Scientist: Let's start with the starting design, an antibody Fv, and how it sits on its target, SH3 domain-binding glutamic acid-rich-like protein.
Target sequence: MVIKVFLASSSGSTAIKKKQQDVVGFLEALKIDHAQLDIASNEDNRLWMRENVPGEKKPTSGIPLPPQIFNEEMYCGDYDTFFDAKEDNTVYEFLGLTPPPGSKRKVAEEEEQEEGEEDKED
Starting design, heavy (H:) and light (L:) chains: VH: EVQLVESGGGLVQPGGSLRLSCAASGFTLDVYIMHWVRQAPGKGLEWVASILSILGITSYADSVKGRFTISADTSKNTAYLQMNSLRAEDTAVYYCARQELLKDKYGEPTDVLLYWGQGTLVTVSS VL: DIQMTQSPSSLSASVGDRVTITCRASQSIGNYLAWYQQKPGKAPKLLIYSASTLQSGVPSRFSGSRSGTDFTLTISSLQPEDFATYYCQQSYGDPFKRTFGQGTKVEIK

Here is the predicted structure of the unmutated complex.
Amino acid sequence: MVIKVFLASSSGSTAIKKKQQDVVGFLEALKIDHAQLDIASNEDNRLWMRENVPGEKKPTSGIPLPPQIFNEEMYCGDYDTFFDAKEDNTVYEFLGLTPPPGSKRKVAEEEEQEEGEEDKED
Amino acid sequence: EVQLVESGGGLVQPGGSLRLSCAASGFTLDVYIMHWVRQAPGKGLEWVASILSILGITSYADSVKGRFTISADTSKNTAYLQMNSLRAEDTAVYYCARQELLKDKYGEPTDVLLYWGQGTLVTVSS
Amino acid sequence: DIQMTQSPSSLSASVGDRVTITCRASQSIGNYLAWYQQKPGKAPKLLIYSASTLQSGVPSRFSGSRSGTDFTLTISSLQPEDFATYYCQQSYGDPFKRTFGQGTKVEIK
């Protein structure tokens, strides 16, 4: 399985650059294999990305904004859904991957957080 | 209200340069694909160039590659077409247009050039 | 590149006539075709997109159809305001590149 991150290296938007760096940096920190697919310089990458992002994620301007994250052909999400998965400790599920050994307990601690117990665990 | 106003056209000699402007109002230009489309006198429409400035993506027709540069200034909400090494065949009315994604009667998305300016005339003549 | 071959290049017609304009794509483009109307001295105006969907505000006398790679614009009963040049445009593939047909001029007889 290959995680694909579609991005625009030439973006002039500070917000988009930061979101792209946050996704890529997080995947690198977890040592998750991925390919970075530039949509600014590569016509095939941007055509494929636009065709495969779900219709409800396509803006009236016509181009889904990067980063866009796939596992092979399976759409994982955009920055907002990636951020939610990070906050919920569900990134492996978001990516359609099996978590490494020893990471399973993070789902259980999310279920306990409603009463203001602070996260002692990451 | 969406409006596009082209300016900067005029008479120029072959080999000369000219910069066209497309001032946008009623929307933020940088998130839309903006196009330049030209029309030689008595002829049809010819696509020239496009830009999505928020991502830094540009594209050019083969007939203008290396001579024309499309750009945008988001602080002025304006797109530009820098035209260098002008030739007689570049004589045309130049339109700017905003591309938009519409859903058809079956809900399927398609691109259209929905909003157009009124054009600016460029004449390249000795 | 996708070529759009439009016919006829011009025609003369009277008010009330049924007018048919054809556009052929050099390859399969599905329904990714739009029709534009342009009057002298004016910018083009979108009439039809996705081969057969009327744009908002366009009179119902305009219709579009597709058969394979052949596309047809029909004006069922020509009106004085319909004397214009009509362009087809493919919207298939790369959203940054566009191709127009060469146009069909509809003139008053």
């Amino acid at each position: 399985m290959v995680i694909k991150v579609f991005l625009a290296s030439s973006s002039g938007s500070t917000a988009i650059k930061k979101k792209q760096q946050d996704v890529v940096g997080f995947l690198e920190a977890l040592k998750i294999d991925h390919a970075q697919l530039d949509i600014a310089s590569n016509e095939d990458n941007r055509l494929w990305m636009r065709e495969n992002v779900p219709g409800e994620k396509k803006p009236t301007s016509g181009i889904p904004l990067p980063p866009q994250i796939f596992n092979e052909e399976m759409y994982c999400g955009d920055y907002d859904t990636f951020f939610d998965a990070k906050e919920d400790n569900t990134v492996y599920e978001f990516l359609g991957l099996t978590p490494p050994p020893g990471s399973k307990r993070k789902v259980a601690e999310e279920e306990e957080q409603e009463e203001g117990e602070e996260d002692k665990e990451d | 209200e969406v409006q596009l106003v082209e300016s900067g056209g005029g008479l120029v000699q072959p080999g000369g340069s000219l910069r066209l402007s497309c001032a946008a109002s009623g929307f933020t230009l940088d998130v839309y694909i903006m196009h330049w489309v030209r029309q030689a006198p008595g002829k049809g429409l010819e696509w020239v160039a496009s830009i999505l400035s928020i991502l830094g993506i540009t594209s050019y027709a083969d007939s203008v590659k290396g001579r024309f540069t499309i750009s945008a200034d988001t602080s002025k909400n304006t797109a530009y077409l820098q035209m260098n090494s002008l030739r007689a065949e570049d004589t045309a009315v130049y339109y700017c247009a905003r591309q938009e994604l519409l859903k058809d009667k079956y809900g399927e998305p398609t691109d259209v050039l929905l909003y157009w300016g009124q054009g600016t005339l460029v004449t390249v003549s000795s | 590149d996708i070529q759009m071959t439009q016919s006829p290049s011009s025609l003369s017609a009277s008010v009330g006539d049924r007018v048919t304009i054809t556009c052929r794509a050099s390859q399969s483009i599905g329904n990714y075709l739009a029709w534009y109307q342009q009057k002298p001295g004016k910018a083009p105006k979108l009439l039809i997109y996705s081969a057969s969907t009327l744009q908002s505000g366009v009179p119902s006398r305009f219709s579009g159809s597709r058969s394979g790679t052949d596309f047809t614009l029909t004006i069922s009963s020509l009106q004085p305001e319909d004397f214009a040049t009509y362009y087809c445009q493919q919207s298939y593939g790369d959203p940054f590149k566009r191709t127009f047909g060469q146009g069909t001029k509809v003139e008053i007889k």
How does it hold on?

Colleague: Numbering runs sequentially along each chain. The structures and the effects on binding are all computed, the effects from interface scores, and nothing here is measured. In the model, the heavy chain covers a mostly greasy, loop-rich surface. H:I33 and H:L52 pack on target I63, H:I54 on target I16, H:L55 on target A8 and P66, and H:I57 on target A40. H:L101, in CDR-H3, pairs backbone to backbone with target T60. CDR-L3 meets a charged helix: L:D94 bridges to target R46 but also sits near target E43, which L:K97 bridges. H:D111 bridges to target R50.

Scientist: The first candidate is H:Q99G, in CDR-H3. What happens?

Colleague: It is predicted to weaken binding severely, so the baseline stays. H:Q99 makes only slight contact with target S61. With glycine, the model settles on no trustworthy arrangement, so there are no new contacts to compare. One inference is that glycine, having no side chain, leaves the loop too flexible.

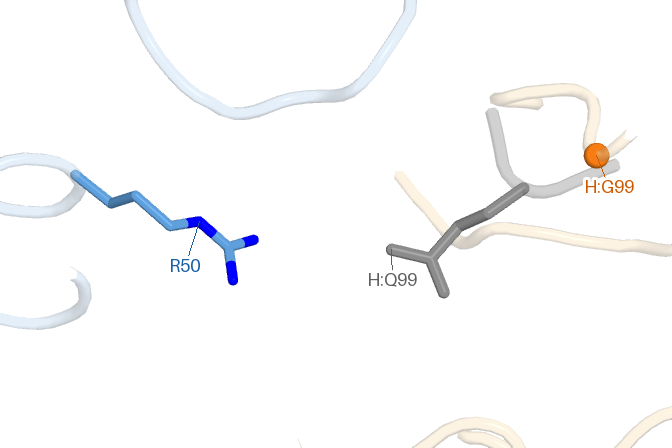
H:Q99G near target R50, with the old side chain gray, the new one orange and the target's residues blue. Only one of the repeated predictions is pictured each time, with dashes for its possible hydrogen bonds; the text counts only contacts that most of the models share.

Scientist: And H:I57V, in CDR-H2?

Colleague: That substitution is predicted to weaken binding, and the baseline is kept. H:I57 packs on target A40; valine still does, and reaches target R46 too. The contact list therefore doesn't explain the loss. Valine is slightly smaller, so it may simply fill the space less well.

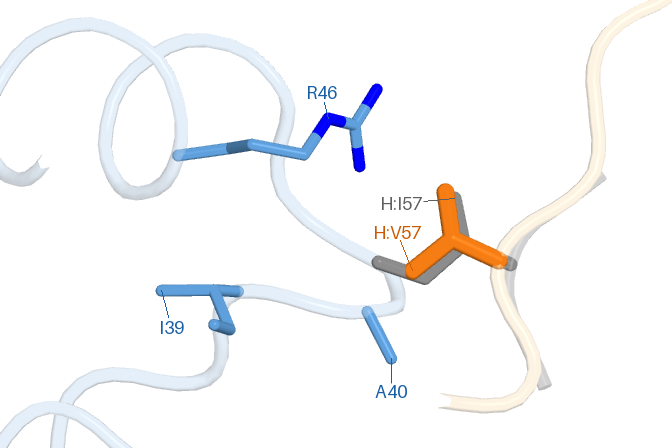
H:I57V beside target I39, A40 and R46.

Scientist: What about a triple, H:Y32R/H:L55E/H:I57F, spanning CDR-H1 and CDR-H2?

Colleague: Binding is predicted to weaken drastically, and the baseline is unchanged. Before, H:Y32 packs on target S61, H:L55 on target A8 and P66, and H:I57 on target A40. Afterwards no reliable arrangement emerges. Putting a charge at H:55, against greasy neighbors, is a plausible cause, but the three substitutions can't be separated.

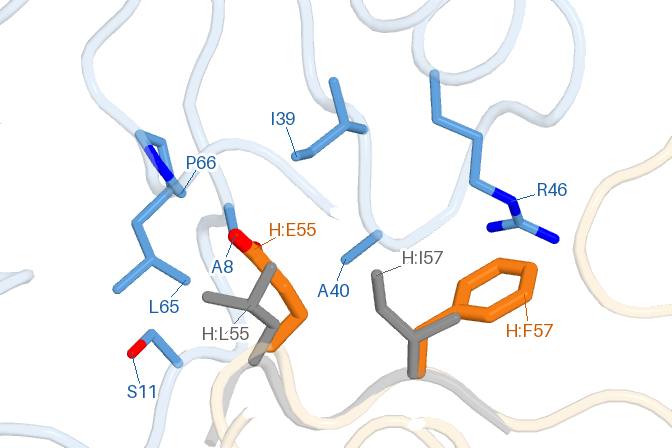
H:L55E and H:I57F, with the variant laid onto the earlier design's pose, near target A8, S11, I39, A40, R46, L65 and P66.

Scientist: Next is H:V31K/H:S53A/L:G93R, touching CDR-H1, CDR-H2 and CDR-L3.

Colleague: This one is predicted to strengthen binding, and it becomes the baseline. H:31 keeps its backbone H-bond to target S61, and H:53 has no steady contact either way. L:G93 only grazes target L47, whereas L:R93 forms a salt bridge with target E51 and a backbone H-bond to target R50. The opposite charges probably help, though the gain belongs to the trio.

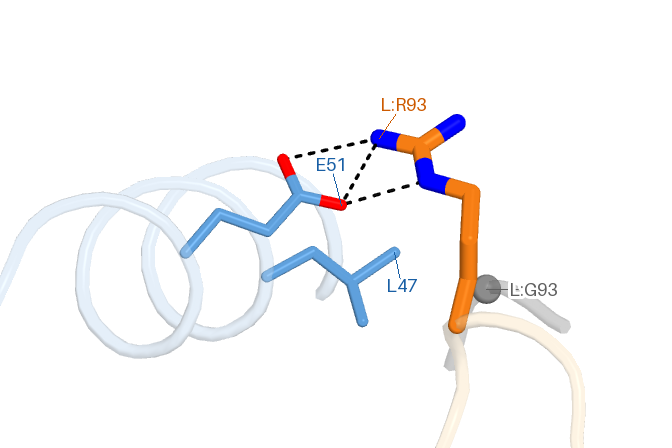
L:G93R near target L47 and E51.

Scientist: Now H:P109T/L:Y32S, in CDR-H3 and CDR-L1.

Colleague: The prediction is stronger binding, so both substitutions join the baseline. Neither position has steady contact with the target before or after. The one listed gain is elsewhere, where H:I54 now packs on target S13. The contacts don't really account for the improvement.

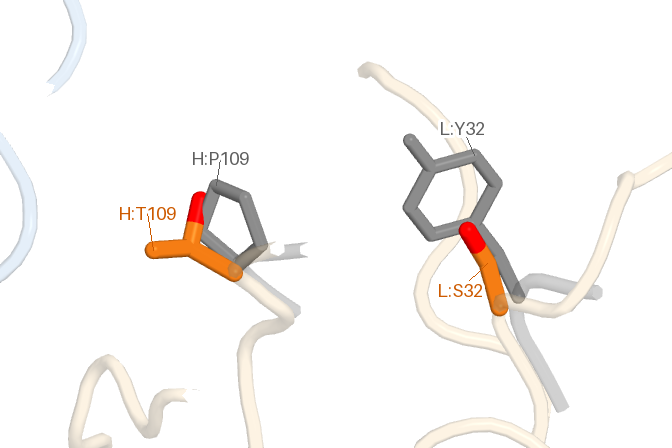
H:P109T and L:Y32S, with no target residue close enough to be drawn.

Scientist: How does L:D94W do, in CDR-L3?

Colleague: It is predicted to weaken binding, and the baseline holds. L:D94 now packs on target L47 while its charge sits uncomfortably near target E43. Tryptophan removes that clash of charges and packs on both residues, yet the neighboring salt bridge from L:K97 to target E43 disappears, as does H:I54's packing on target S13. Losing the bridge may outweigh the added aromatic surface.

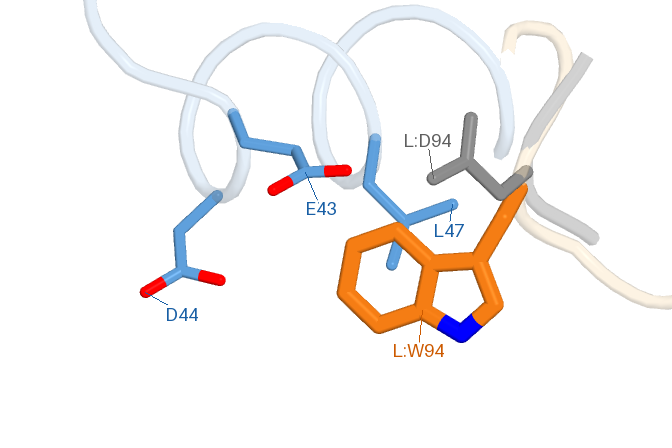
L:D94W near target E43, D44 and L47.

Scientist: Then H:L52F, in CDR-H2?

Colleague: Binding is predicted to stay about the same, so the baseline isn't replaced. Leucine packs on target I63; phenylalanine does too, and adds target L65. Both are greasy side chains on a greasy patch, which may be why the swap is tolerated.

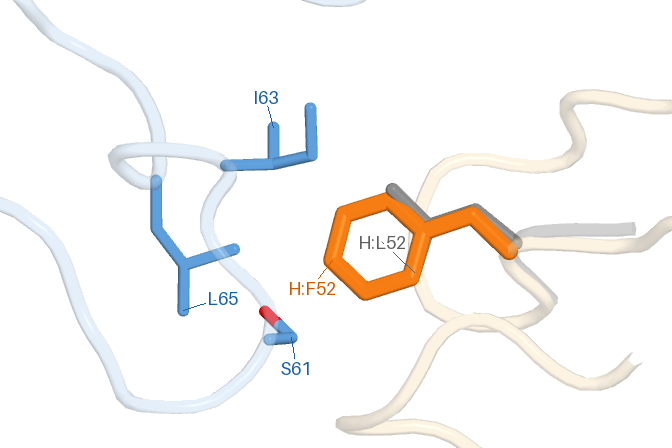
H:L52F near target S61, I63 and L65.

Scientist: H:E100N, in CDR-H3?

Colleague: Little change in binding is predicted, and the baseline remains. Glutamate only brushes target T60, and asparagine does the same. With so little contact at stake, losing the charge seems to matter little.

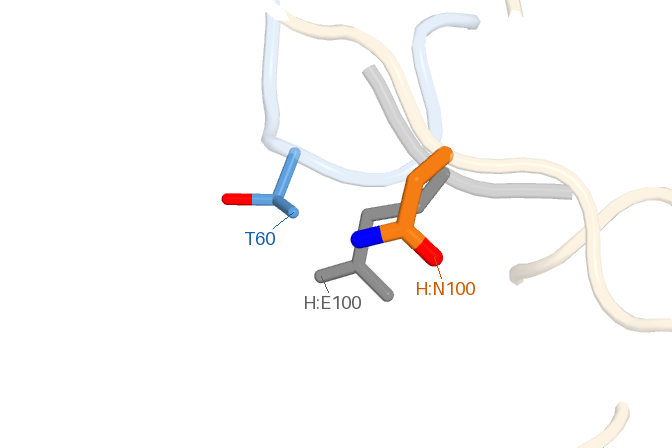
H:E100N near target T60.

Scientist: The next candidate is H:E100Q/H:T110V/L:R93G, two in CDR-H3 and one in CDR-L3.

Colleague: It is predicted to weaken binding heavily, and the baseline stands. The whole pose shifts. L:R93 gives up its salt bridge with target E51, and glycine offers only a backbone pairing with target E43. H:K31 also loses its backbone H-bond to target S61. The heavy-chain pair makes at most faint contact, so the missing arginine charge is a likely contributor, though not an isolated one.

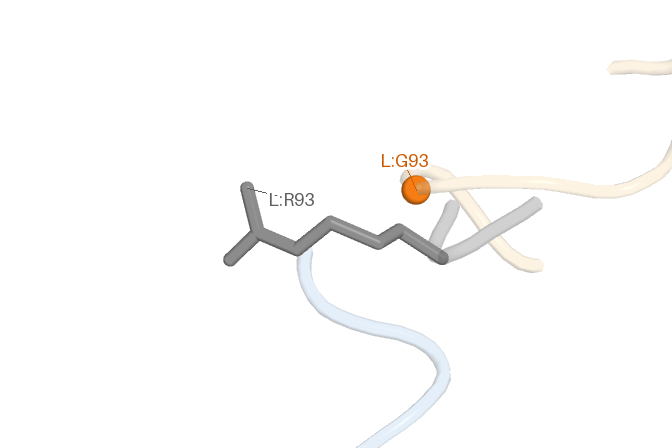
L:R93G, with the old binder laid onto the new pose and no target residue close enough to be drawn.

Scientist: And H:L55A/H:G56S/H:L101M, across CDR-H2 and CDR-H3?

Colleague: A severe weakening of binding is predicted; the baseline is kept. H:L55 packs on target A8 and P66, while alanine makes only light contacts. H:S56 gains side-chain H-bonds to the backbone of target S10 and G12, and H:M101 keeps its backbone pairing with target T60 but no longer packs there. Alanine's small size probably costs greasy contact that the new H-bonds don't repay, but the three come together.

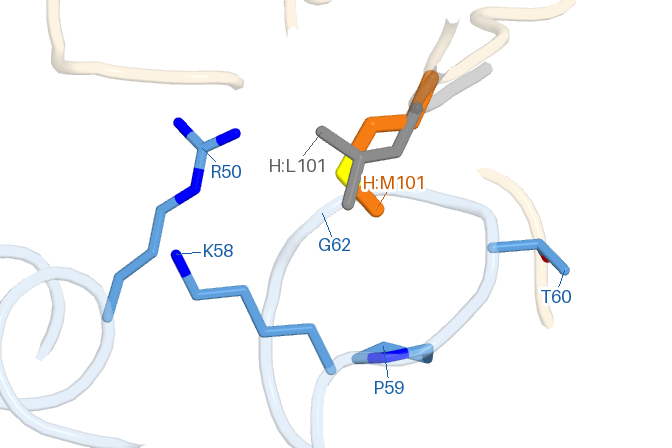
H:L101M near target R50, K58, P59, T60 and G62.

Scientist: What does L:D94G do?

Colleague: Weaker binding is predicted, so the baseline stays. Glycine removes the awkward charge near target E43, but it also gives up the packing on target L47, and L:K97 again loses its salt bridge with target E43. Perhaps the aspartate helps keep that lysine in place, since opposite charges attract.

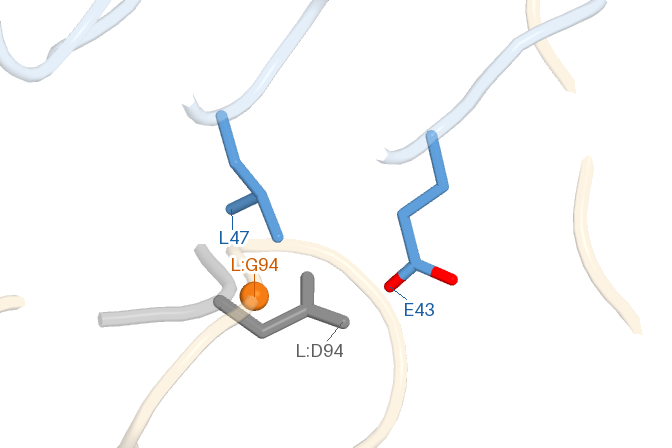
L:D94G near target E43 and L47.

Scientist: H:I57Y/L:R93H, in CDR-H2 and CDR-L3?

Colleague: This pair is predicted to weaken binding badly, and the baseline is unchanged. The binder adopts a different pose. H:I57, which packs on target A40 and R46, becomes a tyrosine against target P59 and L65. L:H93 loses the bridge to target E51 and just grazes target A15. The bulkier tyrosine may not fit the old site, but the histidine could equally be to blame.

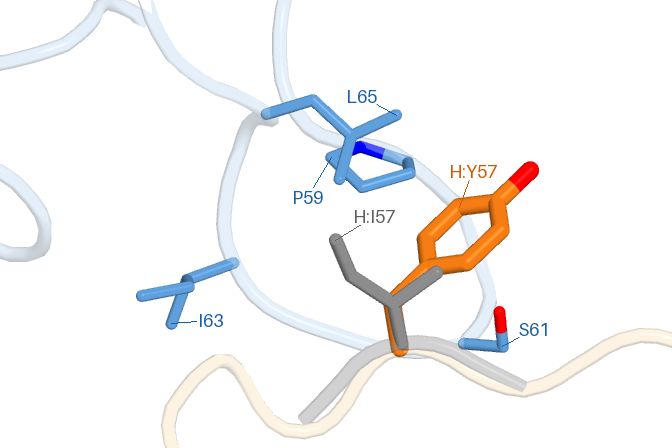
H:I57Y, with the old binder laid onto the new pose, near target P59, S61, I63 and L65.

Scientist: H:K31V puts the original valine back in CDR-H1. Does it matter?

Colleague: Hardly; binding is predicted to be about unchanged, and the baseline keeps its lysine. Either residue makes the same backbone H-bond to target S61, which doesn't depend on the side chain. H:L55 loses its backbone H-bond to target S10, with no clear cost. So the lysine isn't shown to be behind the earlier gain.

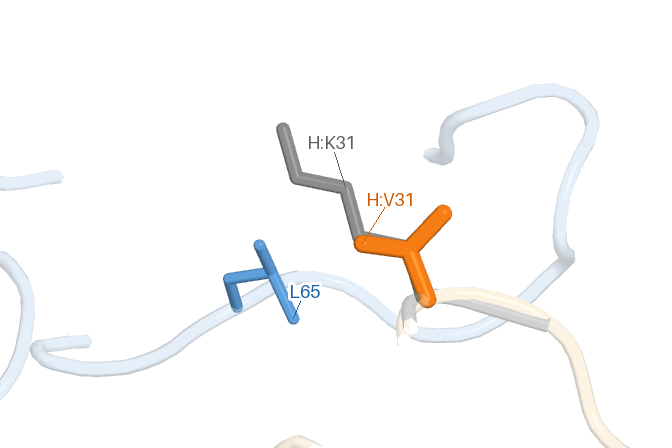
H:K31V near target L65.

Scientist: Now three in CDR-L3: L:R93Y/L:D94L/L:K97R.

Colleague: Together they are predicted to weaken binding, and the baseline holds. L:Y93 packs on target L47 but can't replace the salt bridge to target E51. L:L94 and L:R97 only skim target E43, so L:K97's bridge goes too, even though arginine keeps the positive charge. Losing two charge pairs is a reasonable explanation for the set.

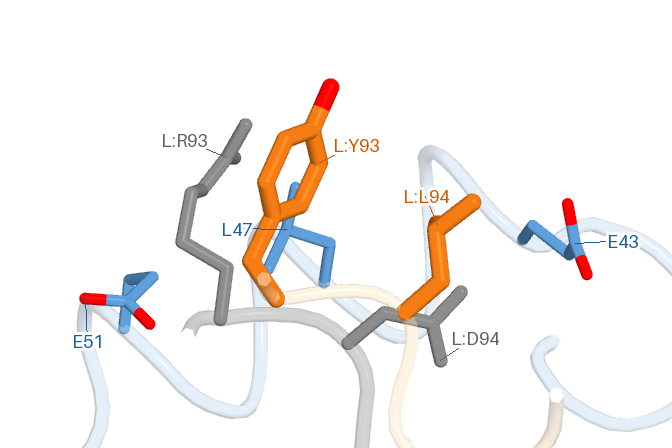
L:R93Y and L:D94L near target E43, L47 and E51.

Scientist: H:G56W/H:L101E/L:D94E, then?

Colleague: Weaker binding is the prediction, so the baseline isn't replaced. There are gains: H:W56 packs on target S10, S11 and G12, and H:E101 bridges to target R50 and K58. But H:101 loses its backbone pairing with target T60, H:L55 loses contact with target A8 and S10, and L:E94 no longer packs on target L47. The new charge pairs apparently don't make up for this, though no single substitution can be blamed.

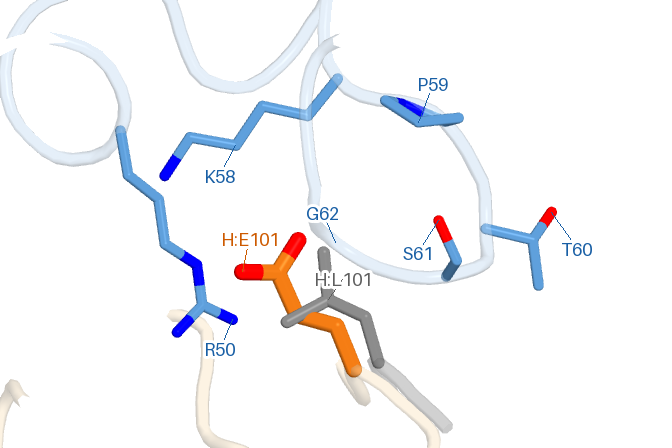
H:L101E near target R50, K58, P59, T60, S61 and G62.

Scientist: And L:F96Y, in CDR-L3?

Colleague: It is predicted to strengthen binding and becomes the baseline. Tyrosine packs on target R46 just as phenylalanine does. Elsewhere, H:K31 now packs on target L65 and L:R93 on target E51, while H:L55 loses target A8 and S10 and H:L101 loses its packing on target T60. With contacts both gained and lost, the cause isn't clear; tyrosine keeps the aromatic ring and adds a polar group.

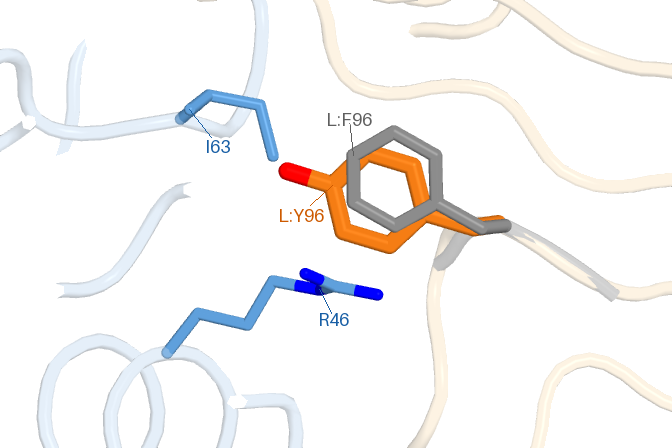
L:F96Y near target R46 and I63.

Scientist: So where does that leave us?

Colleague: The L:F96Y candidate is the best overall, predicted to bind far more strongly than the starting design, with a confidently modelled interface.
Best design: VH: EVQLVESGGGLVQPGGSLRLSCAASGFTLDKYIMHWVRQAPGKGLEWVASILAILGITSYADSVKGRFTISADTSKNTAYLQMNSLRAEDTAVYYCARQELLKDKYGETTDVLLYWGQGTLVTVSS VL: DIQMTQSPSSLSASVGDRVTITCRASQSIGNSLAWYQQKPGKAPKLLIYSASTLQSGVPSRFSGSRSGTDFTLTISSLQPEDFATYYCQQSYRDPYKRTFGQGTKVEIK

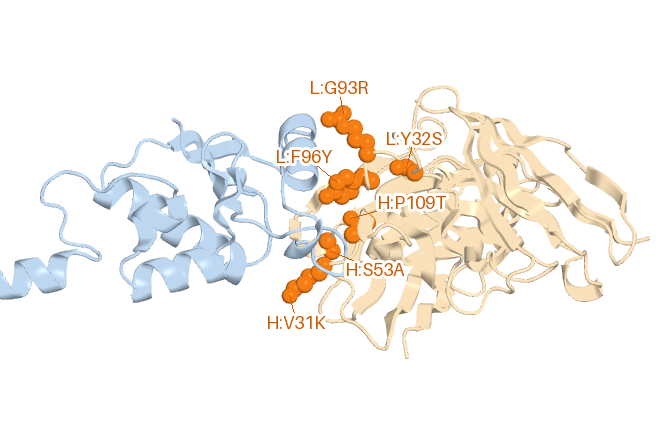
The whole final complex, target pale blue and binder pale orange, with the side chains that differ from the start as orange spheres.

Scientist: What does this target want from a binder?

Colleague: The predictions favor a greasy heavy-chain surface against target A8, I16, A40, I63, L65 and P66. Keep isoleucine at H:57: valine alone is worse, and phenylalanine and tyrosine fail in combinations. Keep leucine at H:55, where alanine and glutamate appear only in losing sets. H:52 accepts leucine or phenylalanine. Leucine at H:101 is the safer choice, again judging only from combinations.

On the charged helix, they favor arginine at L:93 facing target E51 and lysine at L:97 facing target E43, though neither is tested alone. Aspartate at L:94 is worth keeping despite its like-charged neighbor, since both tryptophan and glycine are worse on their own. At L:96, tyrosine beats phenylalanine.

Avoid glycine at H:99, and be wary of trading greasy contacts for new polar ones. H:31 and H:100 look more forgiving: each tolerates the single swap tried there.